# Antibody variants against 4-oxalocrotonate tautomerase

The target is the bacterial enzyme 4-oxalocrotonate tautomerase. Its site here consists mostly of helices, with a short loop.

Target sequence: MPTYTVRTSTGRLGPDARASLAHAITSAHTVATGAPGFFAQVVFEEVDTDRHFVGGTPIADELVFVHGQIRAGRTPEQKVALLDALSGVVREVLGVPRRTVWVYLVDLPPADMIEYGYVLPAAGEEAEWLASLDDDTRSYLAPD

Starting antibody Fv: VH: QITLKESGPTLVKPTQTLTLTCTFSGFSIDTSVHSYSWIRQPPGKALEWLASIFLVDKKYYNPSLKSRLTVTKDTSKNQVVLTMTNMDPVDTATYYCARSWNLRFEYWGQGTLVTVSS VL: DIQMTQSPSSLSTSVGDRVTITCRASQDILDDLAWYQQKPGKAPKLLIYDNDKLFSGVASRFSGSGSGTDFTFTISSLQPEDVATYFCQQTFNALPTFGQGTKLEIK

A model of the two together, with the target as the first chain:
């Protein structure tokens, strides 16, 4: 599991742009971490521009903020690669300047996470964990 | 090894449509987060970017040429295709395809010289 | 449209010399600049990205510095194989533009 929350201005992204960006963020996670993409969740949030401030004043440029909650246990090198990949795919898909893309990563202990009714595995234990799930859950998470 | 190879006609008559194909080896364009671009270079002149196609089929075109350009992906053939309409002798150049990351061109094909003349 | 202007247009220097090429952007592009080497009859080769980061397999004698609108490419000690044309490119937006190039020759 990672969960990526993408915050933009209200109305900035249409349905096609959201689908494109969700796919791109999922791919960036897989490439940077080697984790299967079907675990990645991408959620979009909107904020009206009159509710968004930087340095105490209303924002001058619209920002794209990607907040990634990822399982702890990634190496520093994997996190650097992930930051680069996430910022890169957002810039390329949306055609926006480097300064307008913000990416934060937060490590979460897998033992503090429940998804699909199961406590999450440590990094590197995903295949064994998947095999330990009930058949309905396994089929749902990894359709052939 | 990552390789890119341009293919298509080397001689085109004025007004004809040019179609160039870039074939990729060593990775799949279907599963890569990279983007793919076409750049040309007239003999003895600077590089000129033409078009880029990104993950999820997002496309950008050089504004001065936009009405003449189309870029597409064919993931089943691992290819990217450029179409340029209404060719003119000033379009004589070496045409390169490239794989891009973060808007930089990391890997380039060998280039193909396209001559436009009667 | 972001214009990239290189200086000088050509230069000739000796093996072992330090080489400096400059690139100026028509607007602030932060550190979003790449440098390419192109030998006659060959495709360009990426040397430096994000202003000062060496691409994989590139020799450490190549470096980049600067920020904003003014950027410098340096070869610390010129080698015979470095004879080429060098280009800068802004990587700031999805409409890439190149400098006109700097031709480097050995005396």
């Amino acid at each position: 599991m990672p969960t990526y929350t993408v915050r933009t201005s209200t109305g900035r992204l249409g349905p096609d742009a959201r689908a494109s960006l969700a796919h791109a963020i999922t791919s960036a996670h897989t490439v940077a971490t080697g984790a299967p993409g079907f675990f990645a969740q991408v959620v979009f949030e909107e904020v009206d521009t009159d509710r968004h401030f930087v340095g105490g004043t209303p924002i001058a440029d619209e920002l794209v903020f990607v907040h990634g909650q990822i399982r702890a246990g990634r190496t520093p090198e994997q996190k650097v690669a992930l930051l680069d990949a996430l910022s890169g795919v957002v810039r390329e898909v949306l055609g926006v300047p480097r300064r307008t893309v913000w990416v934060y990563l937060v490590d979460l202990p897998p033992a503090d996470m429940i998804e699909y009714g199961y406590v999450l595995p440590a990094a590197g234990e995903e295949a064994e964990w998947l095999a330990s799930l009930d058949d309905d859950t396994r089929s749902y998470l990894a359709p052939d | 090894q990552i390789t890119l190879k341009e293919s298509g006609p080397t001689l085109v008559k004025p007004t004809q449509t040019l179609t160039l194909t870039c074939t990729f080896s060593g990775f799949s364009i279907d599963t890569s987060v990279h983007s793919y671009s076409w750049i040309r270079q007239p003999p003895g002149k600077a590089l000129e970017w033409l078009a880029s196609i990104f993950l999820v089929d997002k496309k950008y075109y050089n504004p001065s040429l936009k009405s003449r350009l189309t870029v597409t992906k064919d993931t089943s053939k691992n290819q990217v295709v450029l179409t340029m309409t209404n060719m003119d002798p000033v379009d004589t150049a070496t045409y390169y395809c490239a794989r891009s990351w973060n808007l930089r061109f990391e890997y380039w094909g060998q280039g193909t010289l396209v001559t436009v003349s009667s | 449209d972001i214009q990239m202007t290189q200086s000088p247009s050509s230069l000739s220097t000796s093996v072992g010399d330090r080489v400096t090429i400059t690139c100026r952007a028509s607007q602030d592009i932060l550190d979003d600049l790449a440098w390419y080497q192109q030998k006659p009859g060959k495709a360009p080769k990426l040397l430096i990205y994000d202003n000062d980061k060496l691409f994989s397999g590139v020799a450490s004698r190549f470096s980049g510095s600067g920020s904003g609108t003014d950027f410098t490419f340096t070869i610390s000690s010129l080698q015979p194989e470095d004879v080429a044309t060098y280009f800068c490119q802004q990587t700031f937006n999805a409409l890439p533009t190149f400098g006109q190039g700097t031709k480097l020759e050995i005396k």

Structures and outcomes here are model predictions, and experiments could show otherwise. Numbering is sequential along each chain. Antibody residues are marked heavy or light, and other numbered residues are the target's. Each round mutates the reference, the best design so far, which is replaced only where stated.

## The surface around Arg91 and Glu92

Problem: Assume light D32E is introduced. Is binding predicted to drop?

Solution: No, it is predicted to rise sharply, and this variant becomes the reference. In CDR-L1, aspartate forms salt bridges with Arg91 and Arg98. Glutamate keeps the Arg91 bridge, trades the other for a hydrogen bond to the Arg98 backbone, and lies against Pro97. Its extra reach probably suits this loop's edge.

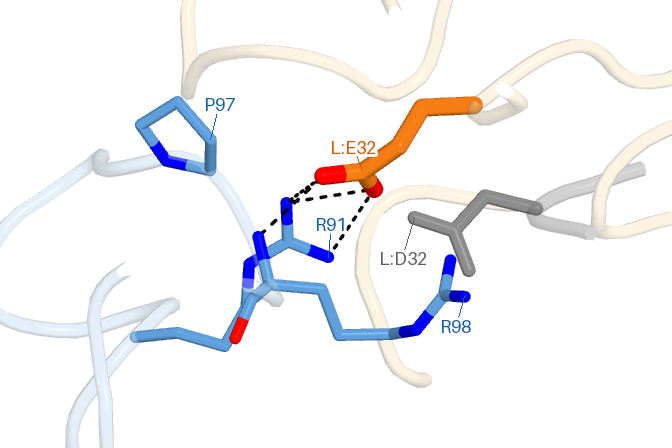
Light D32E is shown with the old side chain gray, the new one orange, and target Arg91, Pro97 and Arg98 blue. Dashes in these pictures mark polar contacts in a single prediction; the discussion ignores those that don't recur across predictions.

Problem: Would heavy S35T hurt how this binder sticks to the target?

Solution: Yes, it is predicted to hurt. Serine in CDR-H1 only grazes Glu92, whereas threonine hydrogen-bonds to it. However, heavy Trp101 and heavy Leu103 lose their packing against Glu92, which may outweigh the new bond.

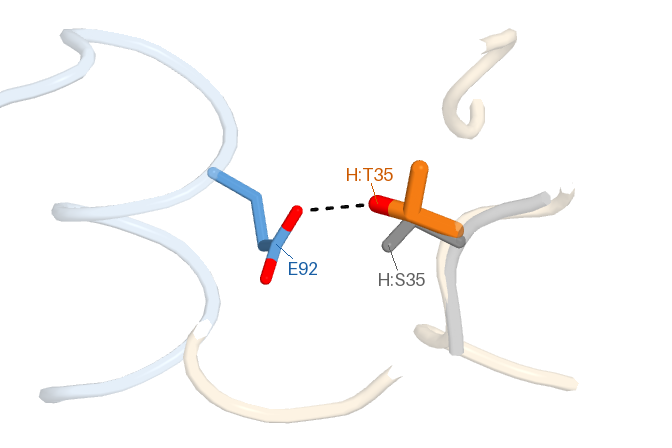
Heavy S35T is shown with target Glu92.

Problem: Would ordering heavy K58I with light F92I give me a better binder?

Solution: No, an equivalent one is predicted. In CDR-H2, isoleucine meets Ser20, where lysine only brushes Val93. In CDR-L3, isoleucine keeps phenylalanine's contact with Pro97 and adds a backbone hydrogen bond to Arg91, without evident net benefit.

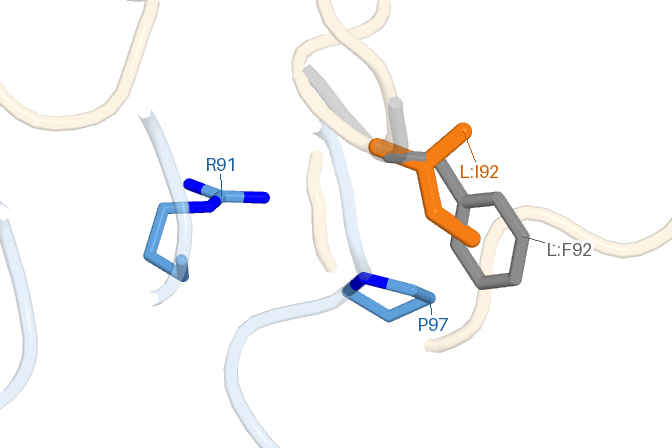
Light F92I is shown with target Arg91 and Pro97.

## The helical face and its rim

Problem: Is heavy V56I something I'd regret ordering?

Solution: Probably; predicted binding gets much worse. Valine in CDR-H2 fits against Ser20, His23 and Ala24. Isoleucine keeps only Ser20 of these and reaches Val93, while neighboring heavy Leu55 loses Ser27 and Val89. The space beside this helix seems too snug for more bulk.

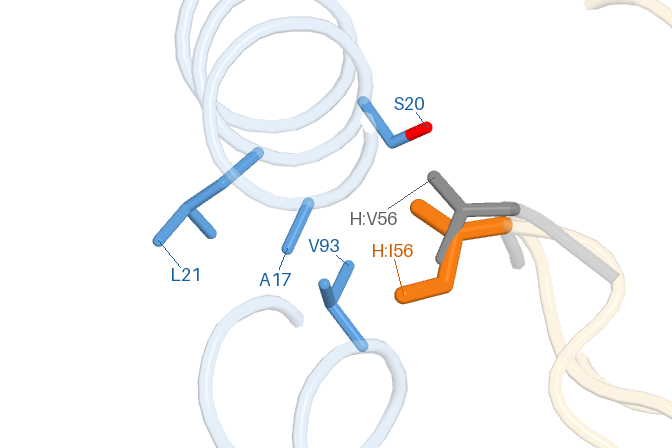
Heavy V56I is shown near target Ser20, Leu21 and Val93, with the old binder overlaid on the new pose.

Problem: Will the target be bound less tightly after heavy V33F and light L30W?

Solution: No, about as tightly, by prediction. Phenylalanine in CDR-H1 adds Ala85 to valine's contacts with Val31 and Val89. Tryptophan in CDR-L1 spreads from Arg99 onto Pro97 and Thr100. Heavy Leu55 and heavy Trp101 lose some packing, perhaps cancelling these gains.

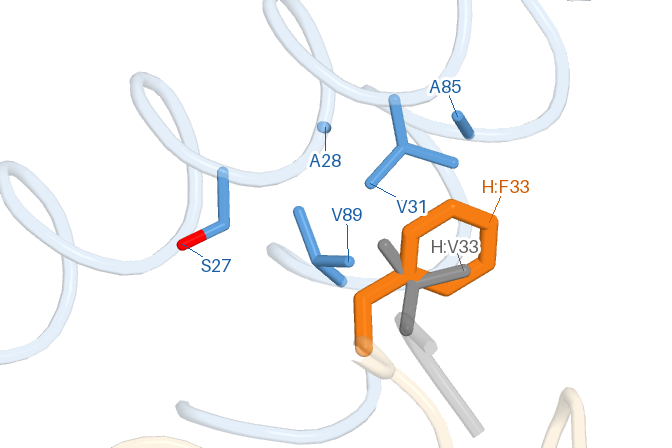
Heavy V33F is shown with target Val31, Ala85 and Val89.

Problem: Briefly, what does heavy S35K do to binding?

Solution: It has no real predicted effect. Unlike serine, lysine engages Glu92 closely, with a salt bridge and a hydrogen bond to its backbone. Nearby hydrophobic contacts reshuffle, and the cost of stripping water from the charges may offset their pairing.

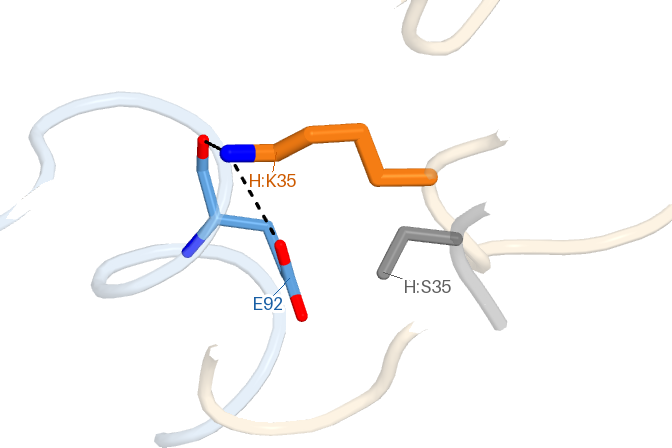
Heavy S35K is shown with target Glu92.

Problem: Assume heavy W101Y is introduced. Is binding predicted to drop?

Solution: Yes, it is predicted to drop steeply. Tryptophan in CDR-H3 lies along a helix, covering Asp84, Ala85, Gly88, Val89 and Glu92. Tyrosine offers just a hydrogen bond to Asp84. The small alanine and glycine probably leave a flat patch that needs the broader ring.

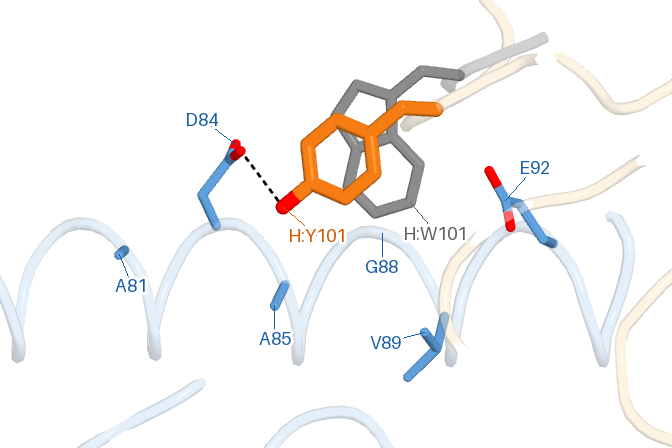
Heavy W101Y is shown with target Asp84, Ala85, Gly88, Val89 and Glu92.

## The Gly95 loop and neighboring arginines

Problem: Would heavy F54L with light F92A hurt how this binder sticks?

Solution: No, little effect is expected. Leucine in CDR-H2 keeps the ring's contact with Glu92 and adds Val93, while alanine in CDR-L3 hardly reaches Pro97. Either both rings are dispensable or the mutations offset each other.

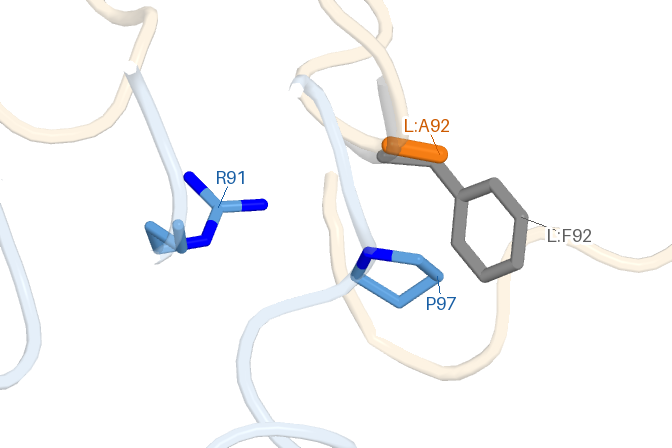
Light F92A is shown with target Arg91 and Pro97.

Problem: Would ordering heavy Y60F with light F92Y give me a better binder?

Solution: No, a much worse one is predicted. Without its hydroxyl, heavy position 60 in CDR-H2 cannot hydrogen-bond to the Val93 backbone. The new light tyrosine leaves Pro97, and the antibody shifts on the target. This round alone cannot separate the two mutations.

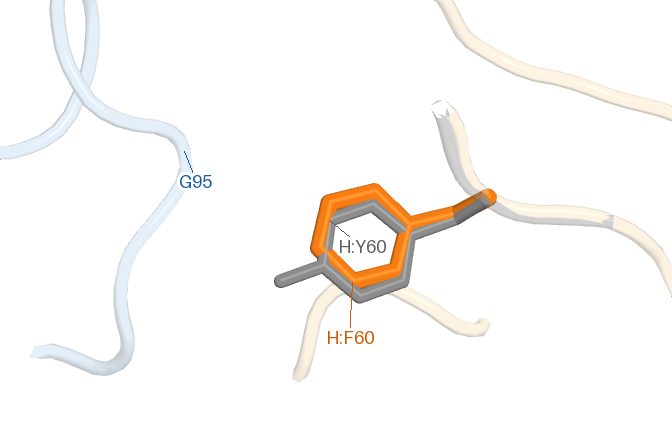
Heavy Y60F is shown near target Gly95, with the old binder overlaid on the new pose.

Problem: Is heavy K58V with light E32D something I'd regret ordering?

Solution: Probably; predicted binding gets worse. Valine, like lysine, only skims the target. The shorter aspartate pairs with Arg98 but gives up Arg91, Pro97 and the bond to the Arg98 backbone. Since this reverses the first round, the light mutation is the likelier cause.

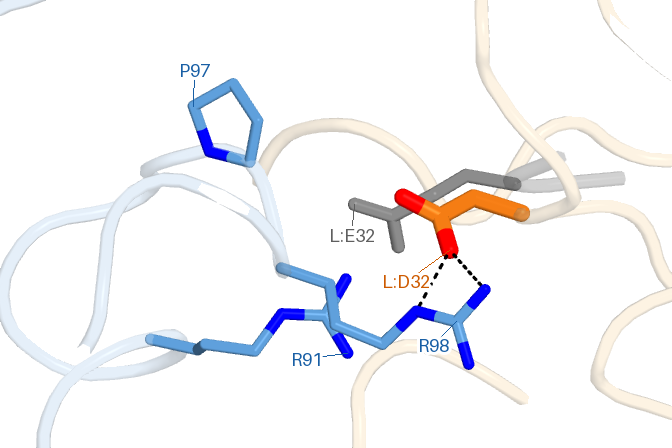
Light E32D is shown with target Arg91, Pro97 and Arg98.

Problem: Will the target be bound less tightly after light L30D?

Solution: No, tighter binding is predicted, and this becomes the reference. Leucine merely rests against Arg99, while aspartate keeps that contact and adds a salt bridge. Another acid in CDR-L1 plausibly complements this arginine-rich edge.

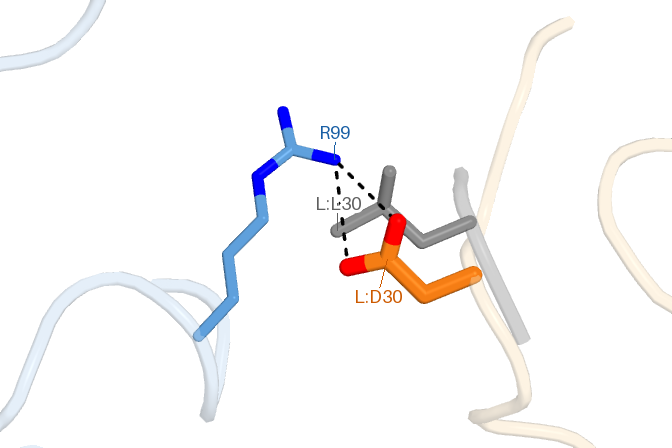
Light L30D is shown with target Arg99.

Problem: Briefly, what do heavy V33S and light D30E do to binding?

Solution: They are predicted to impair it greatly. Glutamate preserves the Arg99 salt bridge, but small, polar serine gives up valine's packing against Ser27, Val31 and Val89. Heavy Trp101 also loses Gly88 and Glu92. The contacts point toward serine, though neither mutation is tested alone.

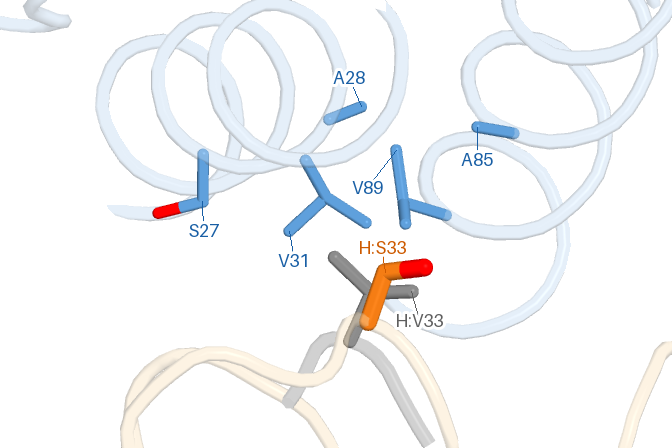
Heavy V33S is shown with target Ser27, Val31 and Val89.

Problem: Assume light D30R is introduced. Is binding predicted to drop?

Solution: Yes, a large drop is predicted. Arginine still touches Arg99, but the salt bridge gives way to adjacent positive charges. Aspartate ranks above leucine and far above arginine here, suggesting that charge governs this position.

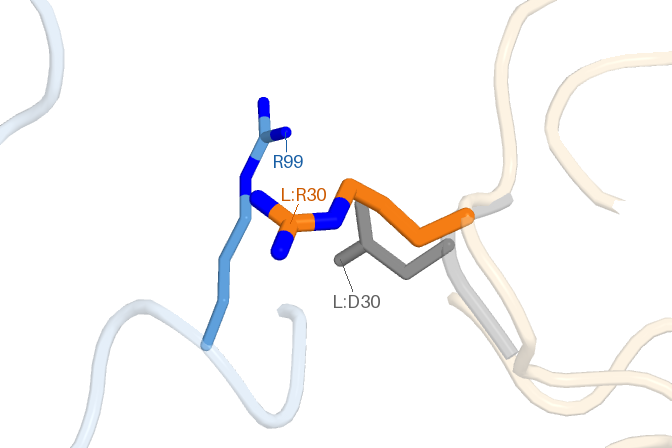
Light D30R is shown with target Arg99.

## The heavy loops over Val89 and Glu92

Problem: Would heavy S35Y hurt how this binder sticks?

Solution: Yes, it is predicted to hurt. Tyrosine presses against Glu92, which serine scarcely reaches, but backbone hydrogen bonds from heavy Asn102 to Arg91 and heavy Leu103 to Glu92 disappear. The ring may crowd CDR-H3.

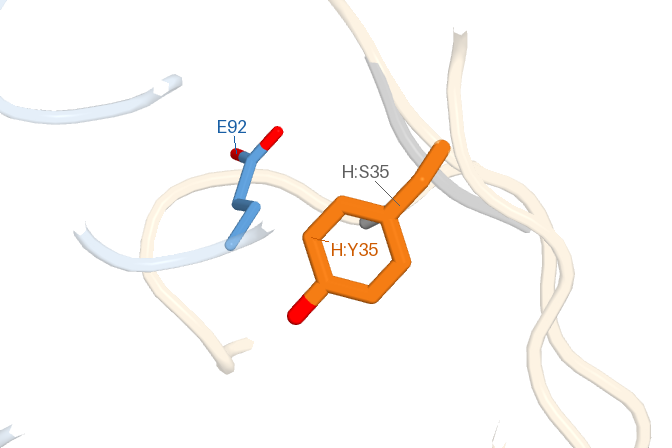
Heavy S35Y is shown with target Glu92.

Problem: Would ordering heavy V33I with heavy L103F give me a better binder?

Solution: Yes, a better one is predicted, and it becomes the reference. Isoleucine retains Ser27, Val31 and Val89 and adds Ala85. Phenylalanine in CDR-H3 stays against Arg91 and Glu92 and extends to Gly95, though leucine's backbone bond to Glu92 is lost. Fuller nonpolar packing may explain the gain, which belongs to the pair.

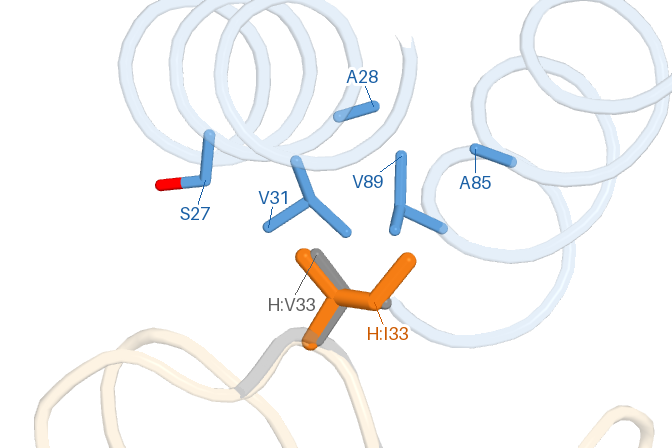
Heavy V33I is shown with target Ser27, Val31, Ala85 and Val89.

## The light loops beside Arg98 and Arg99

Problem: Is light D31T something I'd regret ordering?

Solution: Not really; predicted binding is about unchanged. This CDR-L1 position swaps its salt bridge with Arg98 for a hydrogen bond. Nearby acids seem to compensate: light Asp30 moves from Arg99 to Arg98, replacing light Glu32's bridge there, and light Asp28 takes up Arg99.

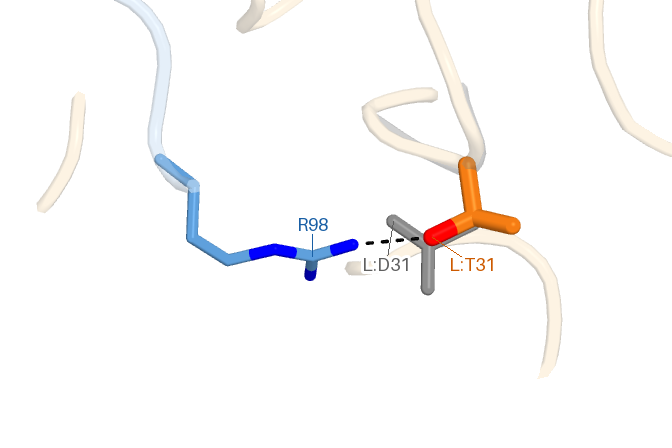
Light D31T is shown with target Arg98.

Problem: Will the target be bound less tightly after light F92Y?

Solution: No, about equally tight binding is expected. Tyrosine keeps the Pro97 contact and the backbone bond to Arg91, and hydrogen-bonds to Arg99 instead of leaning on it. This tolerance suggests that heavy Y60F drives the loss when the two are combined, although the reference has since changed.

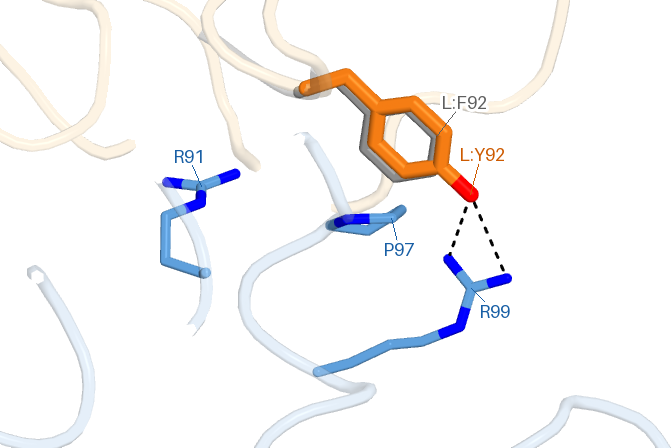
Light F92Y is shown with target Arg91, Pro97 and Arg99.

## The whole interface

The best design carries light D32E, light L30D, heavy V33I and heavy L103F. It ranks far above the start, and its interface is predicted with confidence.

Its sequence: VH: QITLKESGPTLVKPTQTLTLTCTFSGFSIDTSIHSYSWIRQPPGKALEWLASIFLVDKKYYNPSLKSRLTVTKDTSKNQVVLTMTNMDPVDTATYYCARSWNFRFEYWGQGTLVTVSS VL: DIQMTQSPSSLSTSVGDRVTITCRASQDIDDELAWYQQKPGKAPKLLIYDNDKLFSGVASRFSGSGSGTDFTFTISSLQPEDVATYFCQQTFNALPTFGQGTKLEIK

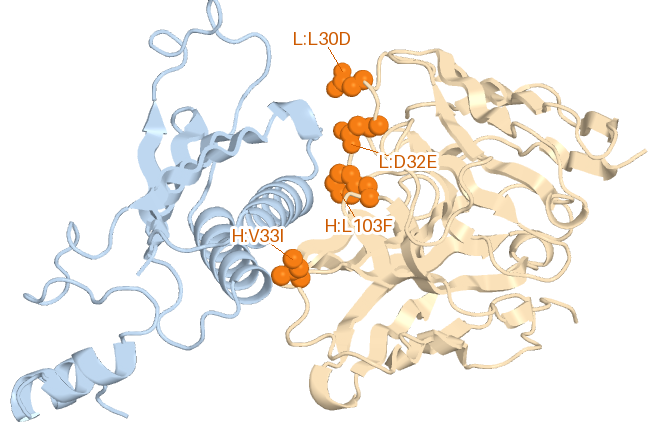
The final complex is shown with the target pale blue, the binder pale orange, and side chains that differ from the start as orange spheres.

On the helices, the predictions favor well-fitted nonpolar side chains: tryptophan at heavy 101 over Ala85, Gly88 and Val89, compact valine at heavy 56, and isoleucine at heavy 33 together with phenylalanine at heavy 103. Heavy Tyr60 appears to need its hydroxyl to reach the target backbone. Facing Arg91, Arg98 and Arg99, they favor acids, especially glutamate at light 32 and aspartate at light 30. Light 31 and light 92 appear more forgiving.

The predictions argue against a positive charge at light 30, a smaller ring at heavy 101, extra bulk at heavy 56 and, less certainly, a small polar residue at heavy 33. At heavy 35, nothing tried beats serine, so a new contact with Glu92 seems of little use when it disturbs its neighbors.